# Shaping a minibinder against 5-carboxymethyl-2-hydroxymuconate isomerase

Our target is 5-carboxymethyl-2-hydroxymuconate isomerase from Psychrosphaera. The site lies mainly along one helix, where small and hydrophobic residues sit among charged ones. Every structure and binding outcome here is a computed prediction, and none comes from an experiment.

Here is the target: MPHCIIEHSENFNKNIDELISSVFTGAAASELFNENDIKTRTLSYANYQVGKTKSPFIHIAAKILSGRTDEQKAKLSGSILLQMKKLDLGDYILTIEVIDIHRESHAGN

And here is our starting binder, 85 residues long: GEARRRLRLADRLMDVLAQEDVDEELIRAFLDYYAALVYYLRYHPGGPPPEPPPEVEALLEAMAKGGKKAAKKAAKAIKKAKKKQ

The predicted pose of the binder on its target:
């Protein structure tokens, strides 16, 4: 059910396994999900801009079924943030957002 | 205000907790407090700001008084004390 999508600048292509592992671990540590339901994947960008620069970036979107409280969502982003801080990735721009999936229209197996 | 000061301390404390071998119960308590504090500051729900549990409060006070070095020492002491229980 939760989809964790890691968008990043291509300089992090060498870090894919640790990015996936850290985001999975952070989402699991939030205690909101069955671990087997956490889906984590990356998207690499060669062509991007941060303001007027090409600063390295990682943006994490945690897409979850609606109905969690704002405090639960803050726990999710904080837990992911803690895991990301464990990585030694140099200077980069990190952002994490939690996005509600519309529950009433959600379909899947 | 005091809640915003606590968030700045909590952000710095997270750097310490990320790099040290820390008691798992302490990590969970810290993250619960962090989430409550972030919620309080973003949504302004009224009432008093959240209070940290005693061990989290000790780490925040150590950070405030002696920075990351003091917070590291306090976190290690808590882990050692919990192993003796």
């Amino acid at each position: 059910m939760p989809h964790c999508i890691i968008e990043h600048s291509e300089n992090f292509n060498k870090n894919i396994d640790e990015l996936i592992s850290s985001v999975f671990t952070g989402a699991a540590a939030s205690e909101l999900f069955n671990e087997n339901d956490i889906k984590t994947r990356t998207l690499s960008y060669a062509n991007y801009q941060v303001g007027k620069t090409k600063s390295p970036f990682i943006h994490i979107a945690a897409k979850i079924l609606s109905g969690r409280t704002d405090e639960q969502k803050a726990k999710l982003s904080g837990s992911i943030l803690l895991q990301m801080k464990k990585l030694d990735l140099g200077d980069y721009i990190l952002t994490i957002e939690v996005i509600d999936i519309h529950r009433e229209s959600h379909a899947g197996n | 205000g005091e809640a915003r000061r606590r968030l700045r301390l909590a952000d710095r404390l997270m750097d310490v907790l990320a790099q040290e071998d820390v008691d798992e119960e302490l990590i969970r308590a810290f993250l619960d407090y962090y989430a409550a504090l972030v919620y309080y500051l973003r949504y302004h729900p009224g009432g008093p700001p959240p209070e940290p549990p005693p061990e989290v409060e000790a780490l925040l006070e150590a950070m405030a008084k002696g920075g990351k070095k003091a917070a590291k020492k306090a976190a290690k002491a808590i882990k050692k004390a919990k192993k003796k229980q």

The binder meets the site with its first two helices. Substitutions are always in the binder, and we compare each variant with the baseline, the best design so far.

## Leu31Arg

We begin on helix 2, where Leu31 rests against the target's Lys75, Ser79 and Leu82. Arginine here is predicted to weaken binding greatly. No reliable complex emerges, probably because a long, charged side chain suits this partly hydrophobic patch poorly.

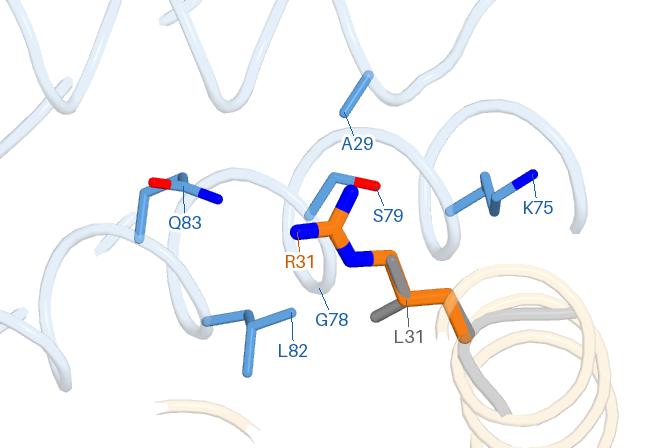
Leu31Arg overlaid on the baseline pose near target Lys75, Ser79 and Leu82, with the old side chain gray, the new one orange and target residues blue. Throughout, dashed lines are the polar contacts of just the one model drawn; some don't hold up in repeat predictions, and the text doesn't count them.

## Asp15Leu

On helix 1, Asp15 forms a salt bridge with the target's Lys85. Substituting leucine weakens predicted binding and leaves the binder's placement uncertain. The likely cost is the charge pair, which leucine cannot make.

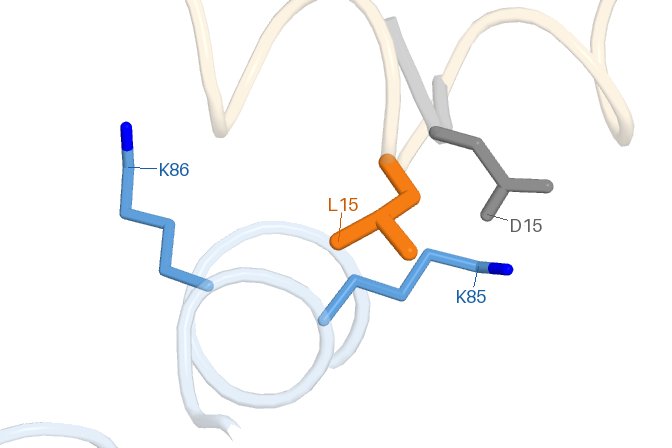
Asp15Leu overlaid on the baseline pose, beside target Lys85 and Lys86.

## Asp32Gln/Tyr34Phe

Back on helix 2, Asp32 pairs with the target's Lys75, and Tyr34 lies over its Gly78. Together, these substitutions are predicted to weaken binding, with no trustworthy pose. A charge and a hydroxyl disappear at once, and either could matter.

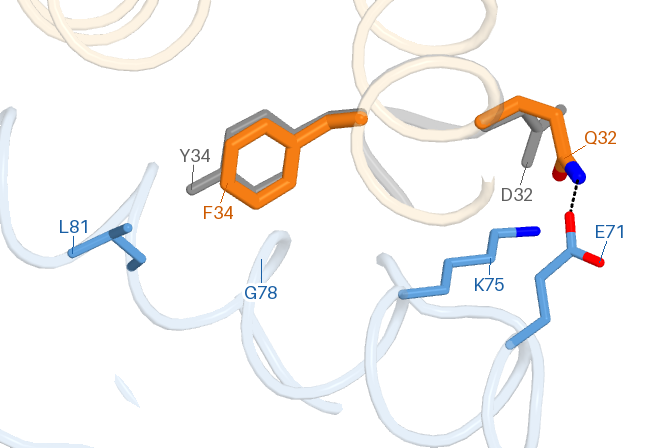
Asp32Gln/Tyr34Phe with target Glu71, Lys75, Gly78 and Leu81.

## Met14Asn/Ala18Tyr

Met14, on helix 1, nestles against the target's Leu81, Leu82 and Lys85. Ala18 touches target Lys85 and Lys86, with a backbone hydrogen bond to the latter. Predicted binding weakens sharply, and the docking becomes unclear. Lost hydrophobic packing, crowding by the ring, or both could explain it.

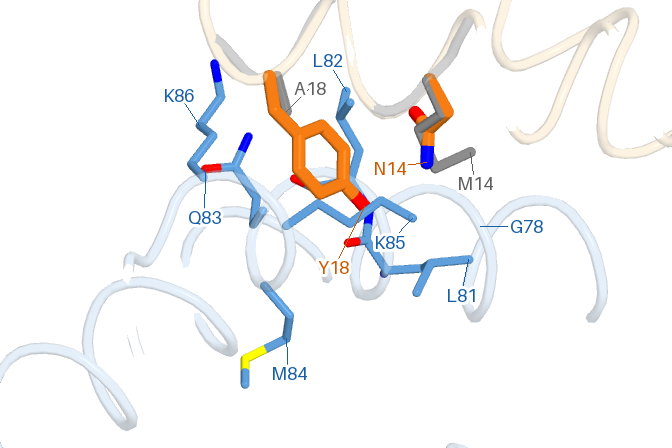
Met14Asn/Ala18Tyr overlaid on the baseline pose, near target Leu81, Leu82, Lys85 and Lys86.

## Tyr39Arg

Now consider Tyr39 on helix 2, which leans on the target's Asp70 and Glu71. Arginine is predicted to weaken binding, and gives no dependable pose. Even beside two acids, the ring's packing may be worth more than a positive charge.

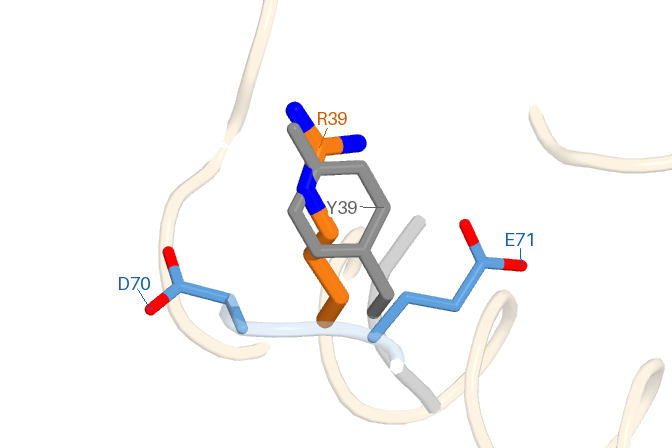
Tyr39Arg with target Asp70 and Glu71.

## Ala18Thr

Here we change only Ala18, the residue against the target's Lys85 and Lys86. Modelled binding weakens. The new contacts are uncertain, but a branched side chain may not fit where the binder's backbone approaches so closely.

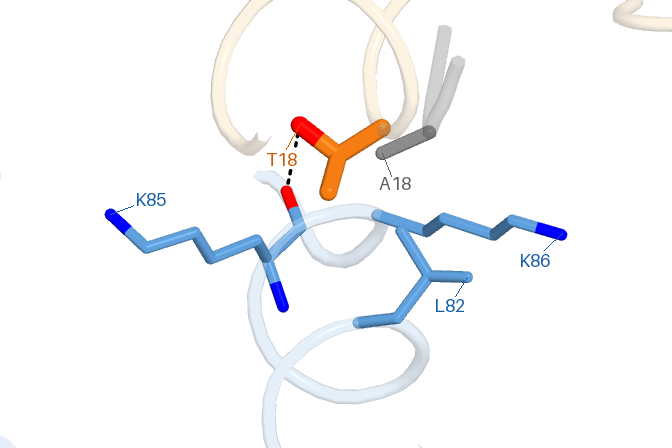
Ala18Thr with target Leu82, Lys85 and Lys86.

## Ala18Tyr/Ala36Ser

The same Ala18 now changes along with Ala36, a helix 2 residue that just grazes the target's Glu71. This pair is predicted to weaken binding severely, leaving no clear arrangement. Crowding at position 18 would fit all the substitutions we have seen there, though serine may contribute.

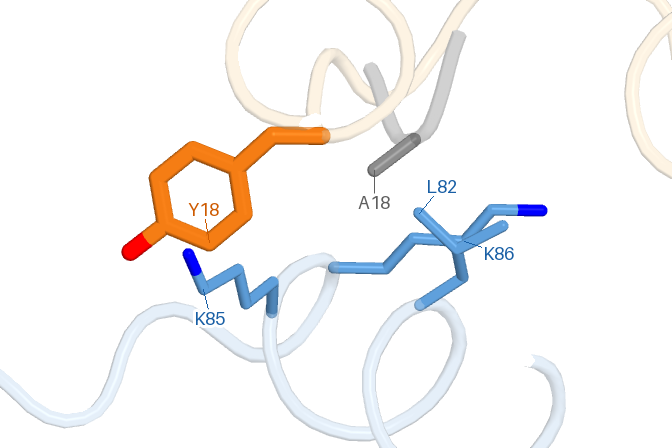
Ala18Tyr with target Leu82, Lys85 and Lys86.

## Ala36Met

What happens when Ala36 alone, at the fringe of the target's Glu71, becomes methionine? Predicted binding is essentially unchanged, so we keep the starting design. Methionine also only brushes that glutamate, suggesting its extra length finds little to hold.

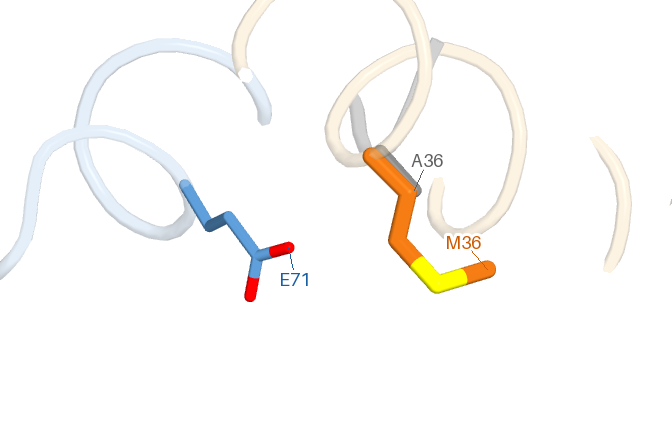
Ala36Met with target Glu71.

## Arg28His/Leu31Asn

Arg28 on helix 2 lightly touches Glu31 in a target loop, while the binder's Leu31 meets target Lys75, Ser79 and Leu82. The prediction is much weaker binding, without a credible pose. As with arginine, a polar replacement for leucine is a plausible cause, but histidine may share the blame.

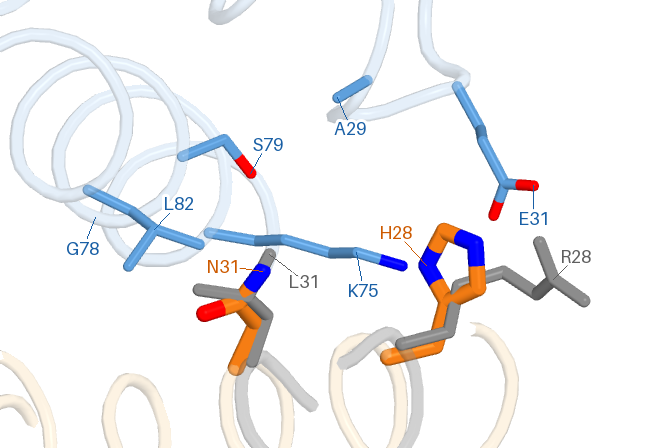
Arg28His/Leu31Asn with target Glu31, Lys75, Ser79 and Leu82.

## Tyr34Trp/Met63Ile

Tyr34 covers the target's Gly78, whereas Met63 on helix 3 has no consistent target contact. This variant is predicted to strengthen binding, and becomes the baseline. Trp34 reaches target Leu81 as well as Gly78, Ile63 stays off the interface, and the binder's Leu31 loses its packing against target Lys75. A broader ring plausibly fills the space over glycine, though we cannot separate the two substitutions.

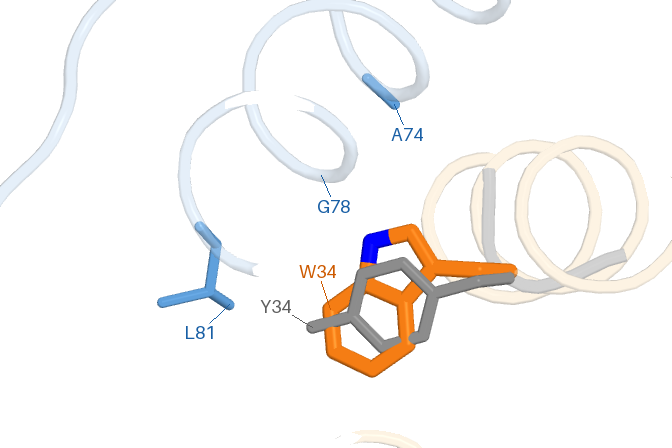
Tyr34Trp with target Ala74, Gly78 and Leu81.

## Arg28Trp/Asp32Ala

Arg28 skims the target's Glu31, and Asp32 makes the salt bridge to its Lys75. Replacing both weakens predicted binding markedly, and the complex cannot be placed reliably. Removing Asp32 again accompanies a loss, hinting that its charge matters, although the bulky tryptophan could also interfere.

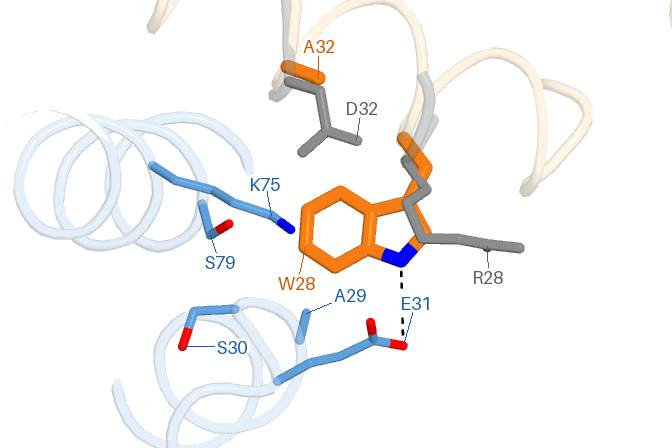
Arg28Trp/Asp32Ala with target Glu31, Lys75 and Ser79.

## Ala36Arg/Val38Tyr

Along helix 2, Ala36 scarcely reaches the target's Glu71, while Val38 sits against its Ala74. Binding is predicted to weaken. Arg36 remains marginal and Tyr38 only grazes the alanine, although the binder's Leu31 gains packing against target Leu82. Perhaps the rigid ring cannot settle where valine does, but arginine's part is unresolved.

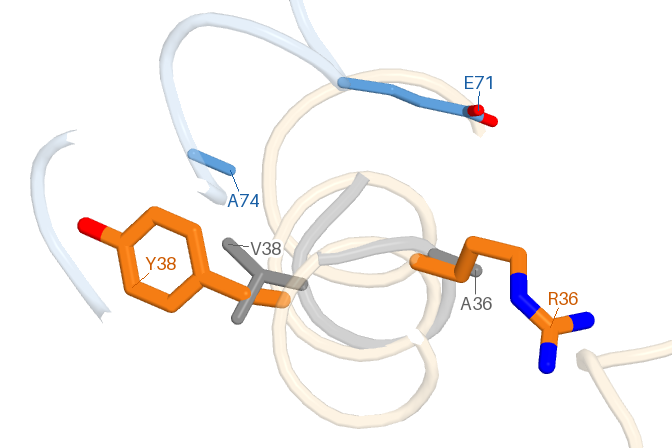
Ala36Arg/Val38Tyr with target Glu71 and Ala74.

## Leu7Gln/Lys73Arg/Ala75Leu

The binder's Leu7 lies on helix 1, and its Lys73 and Ala75 on helix 4, all without sustained target contact. The trio is predicted to strengthen binding, and we carry it forward. None of the new residues engages the target steadily, but binder Arg28 gains a salt bridge to target Glu31. Any effect seems indirect, and the contacts do not tell us how it arises.

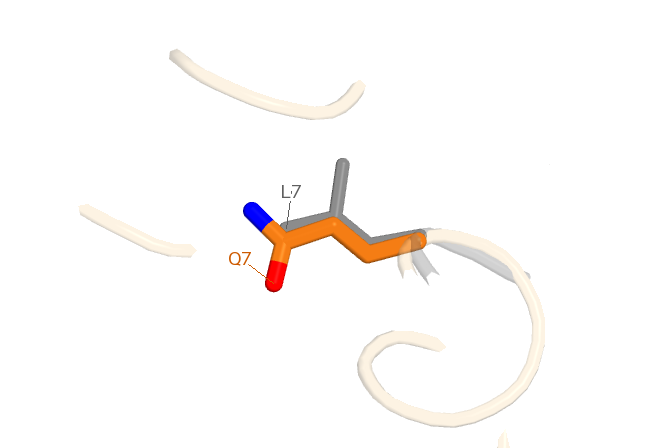
Leu7Gln, with no target residue near enough to draw.

## Tyr43His

In this baseline, Tyr43 on helix 2 both packs against and hydrogen bonds to the target's Asp70. Histidine strengthens predicted binding and joins the baseline. It keeps both interactions, so the contacts do not explain the gain. The smaller polar ring may simply sit more comfortably beside the acid.

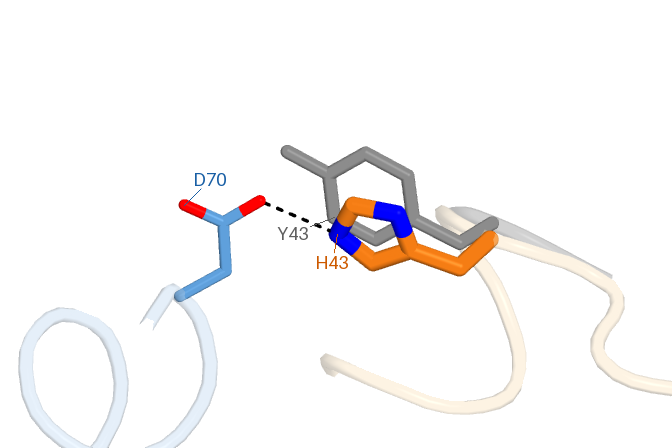
Tyr43His with target Asp70.

## Met14Arg/Leu31Ala

Met14 still lies against the target's Leu81, Leu82 and Lys85, while Leu31 now rests on its Ser79. We see a large predicted weakening and no convincing pose. Charging one hydrophobic side chain and shortening the other probably undermines the middle of the interface.

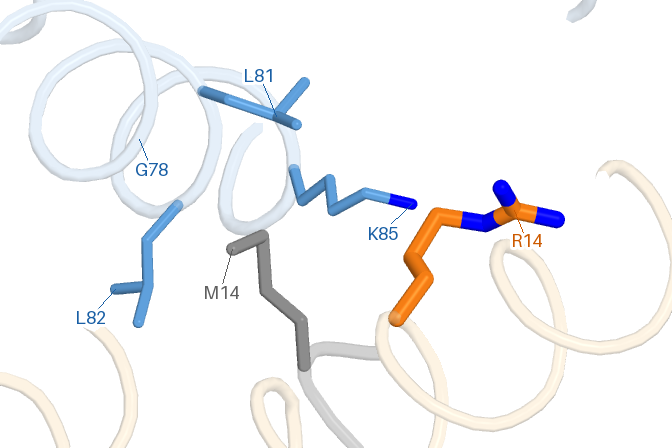
Met14Arg overlaid on the baseline pose, near target Leu81, Leu82 and Lys85.

## Glu20Tyr/Ala36Ser

Glu20, in a binder loop, makes glancing contact with the target's Lys86, as Ala36 does with its Glu71. The pair is predicted to weaken binding greatly, leaving the geometry undetermined. Such light contacts do not explain this. Both variants containing Ser36 fare badly, so serine may unsettle the helix, but each also introduces a tyrosine.

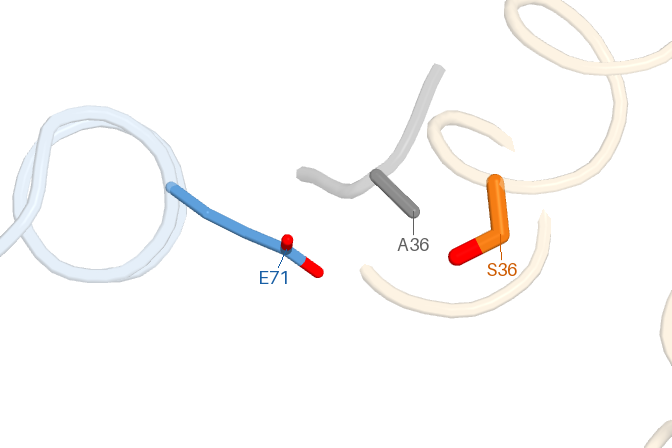
Ala36Ser overlaid on the baseline pose, beside target Glu71.

## Val38Gln

We return to Val38, against the target's Ala74, and change it alone. Glutamine is predicted to strengthen binding, so we keep it. It preserves that contact, while binder Leu31 gains packing against target Gly78 and binder His43 loses packing against target Asp70. An unbranched, flexible side chain may let the helix seat itself better.

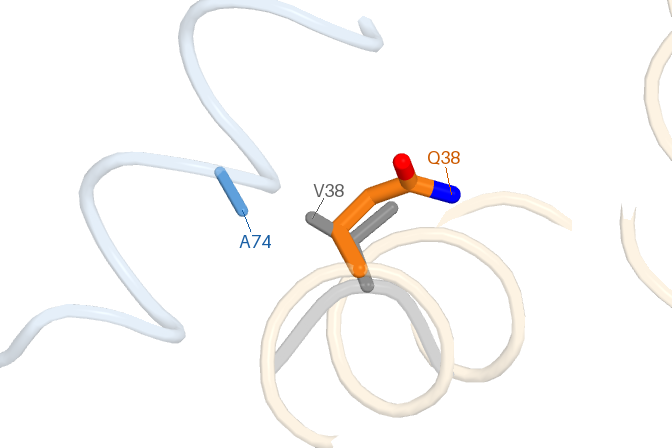
Val38Gln with target Ala74.

## Leu31Phe

Leu31 now contacts the target's Lys75, Gly78 and Ser79. With phenylalanine, predicted binding weakens dramatically. The ring keeps those partners and adds target Leu82, but binder Ala35 loses its packing against target Ala74. The ring may wedge the helices apart, suggesting that shape matters here as well as hydrophobicity.

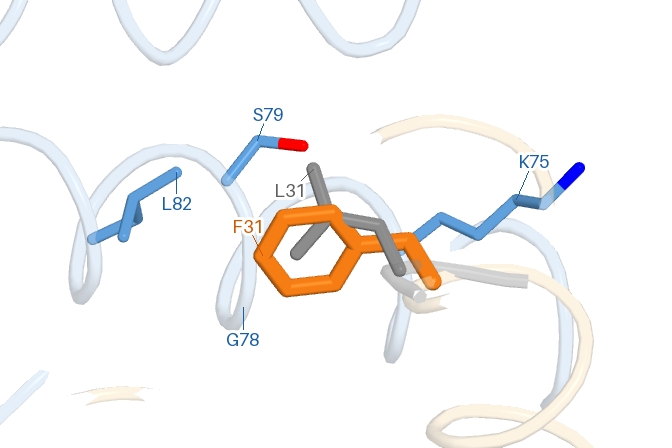
Leu31Phe with target Lys75, Gly78, Ser79 and Leu82.

## Leu31Tyr/Ala35Thr

Leu31 starts from those same contacts with target Lys75, Gly78 and Ser79, and Ala35, a turn along, touches target Ala74 and Lys75. These substitutions are predicted to weaken binding heavily, and no reliable pose remains. Extra bulk at either position could keep the helices from meeting closely.

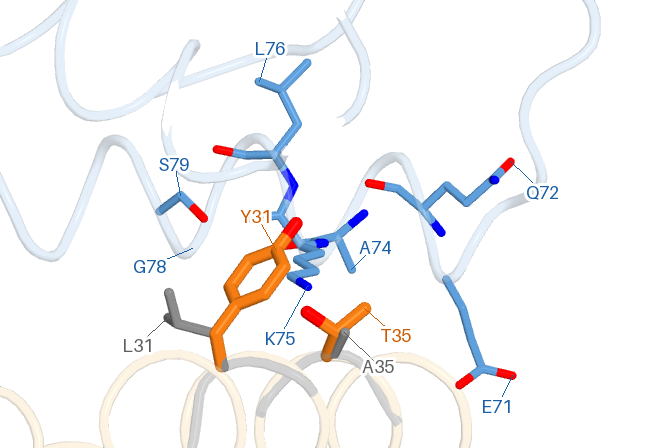
Leu31Tyr/Ala35Thr overlaid on the baseline pose, near target Ala74, Lys75, Gly78 and Ser79.

## Leu7Gln/Tyr34Trp/Val38Gln/Tyr43His/Met63Ile/Lys73Arg/Ala75Leu

These retained substitutions give our best design, predicted to bind far more strongly than the start, with a confidently modelled interface.

Here is its sequence: GEARRRQRLADRLMDVLAQEDVDEELIRAFLDYWAALQYYLRHHPGGPPPEPPPEVEALLEAIAKGGKKAAKRALKAIKKAKKKQ

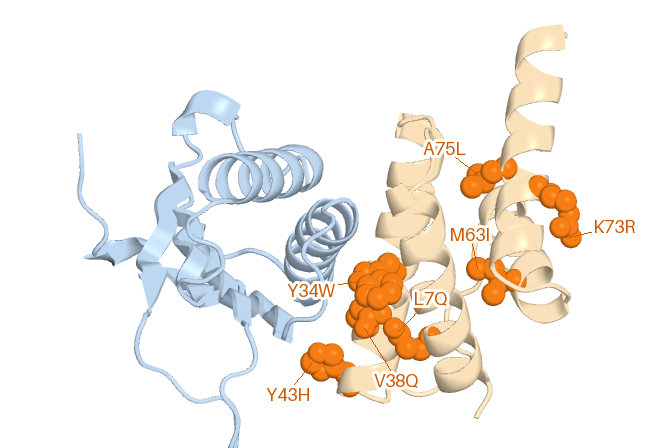
The whole final complex, with the target pale blue, the binder pale orange and side chains that differ from the start as orange spheres.

So what does this target want? In the middle of the site, the predictions favor medium-sized hydrophobic side chains: binder Met14 against target Leu81, Leu82 and Lys85, Ile27 against target Leu82, and Leu31 against target Lys75, Gly78 and Ser79. They favor keeping alanine at binder position 18, and perhaps 35. The binder's Trp34 supplies a broad ring against target Leu81, though its benefit is never isolated, and its flexible Gln38 suits target Ala74.

Around that center, the favored design pairs binder Asp15, Arg28 and Asp32 with target Lys85, Glu31 and Lys75, respectively. The binder's Gln19 hydrogen bonds to the backbone of target Lys85, its His43 hydrogen bonds to target Asp70, and its Tyr39 lays a ring against target Asp70 and Glu71.

The predictions argue against charge or aromatic bulk at binder position 31, enlarging Ala18, removing the charge of Asp15 and possibly Asp32, and trading Tyr39 for arginine. Overall, they favor a close fit along the target helix, bordered by well-placed polar partners.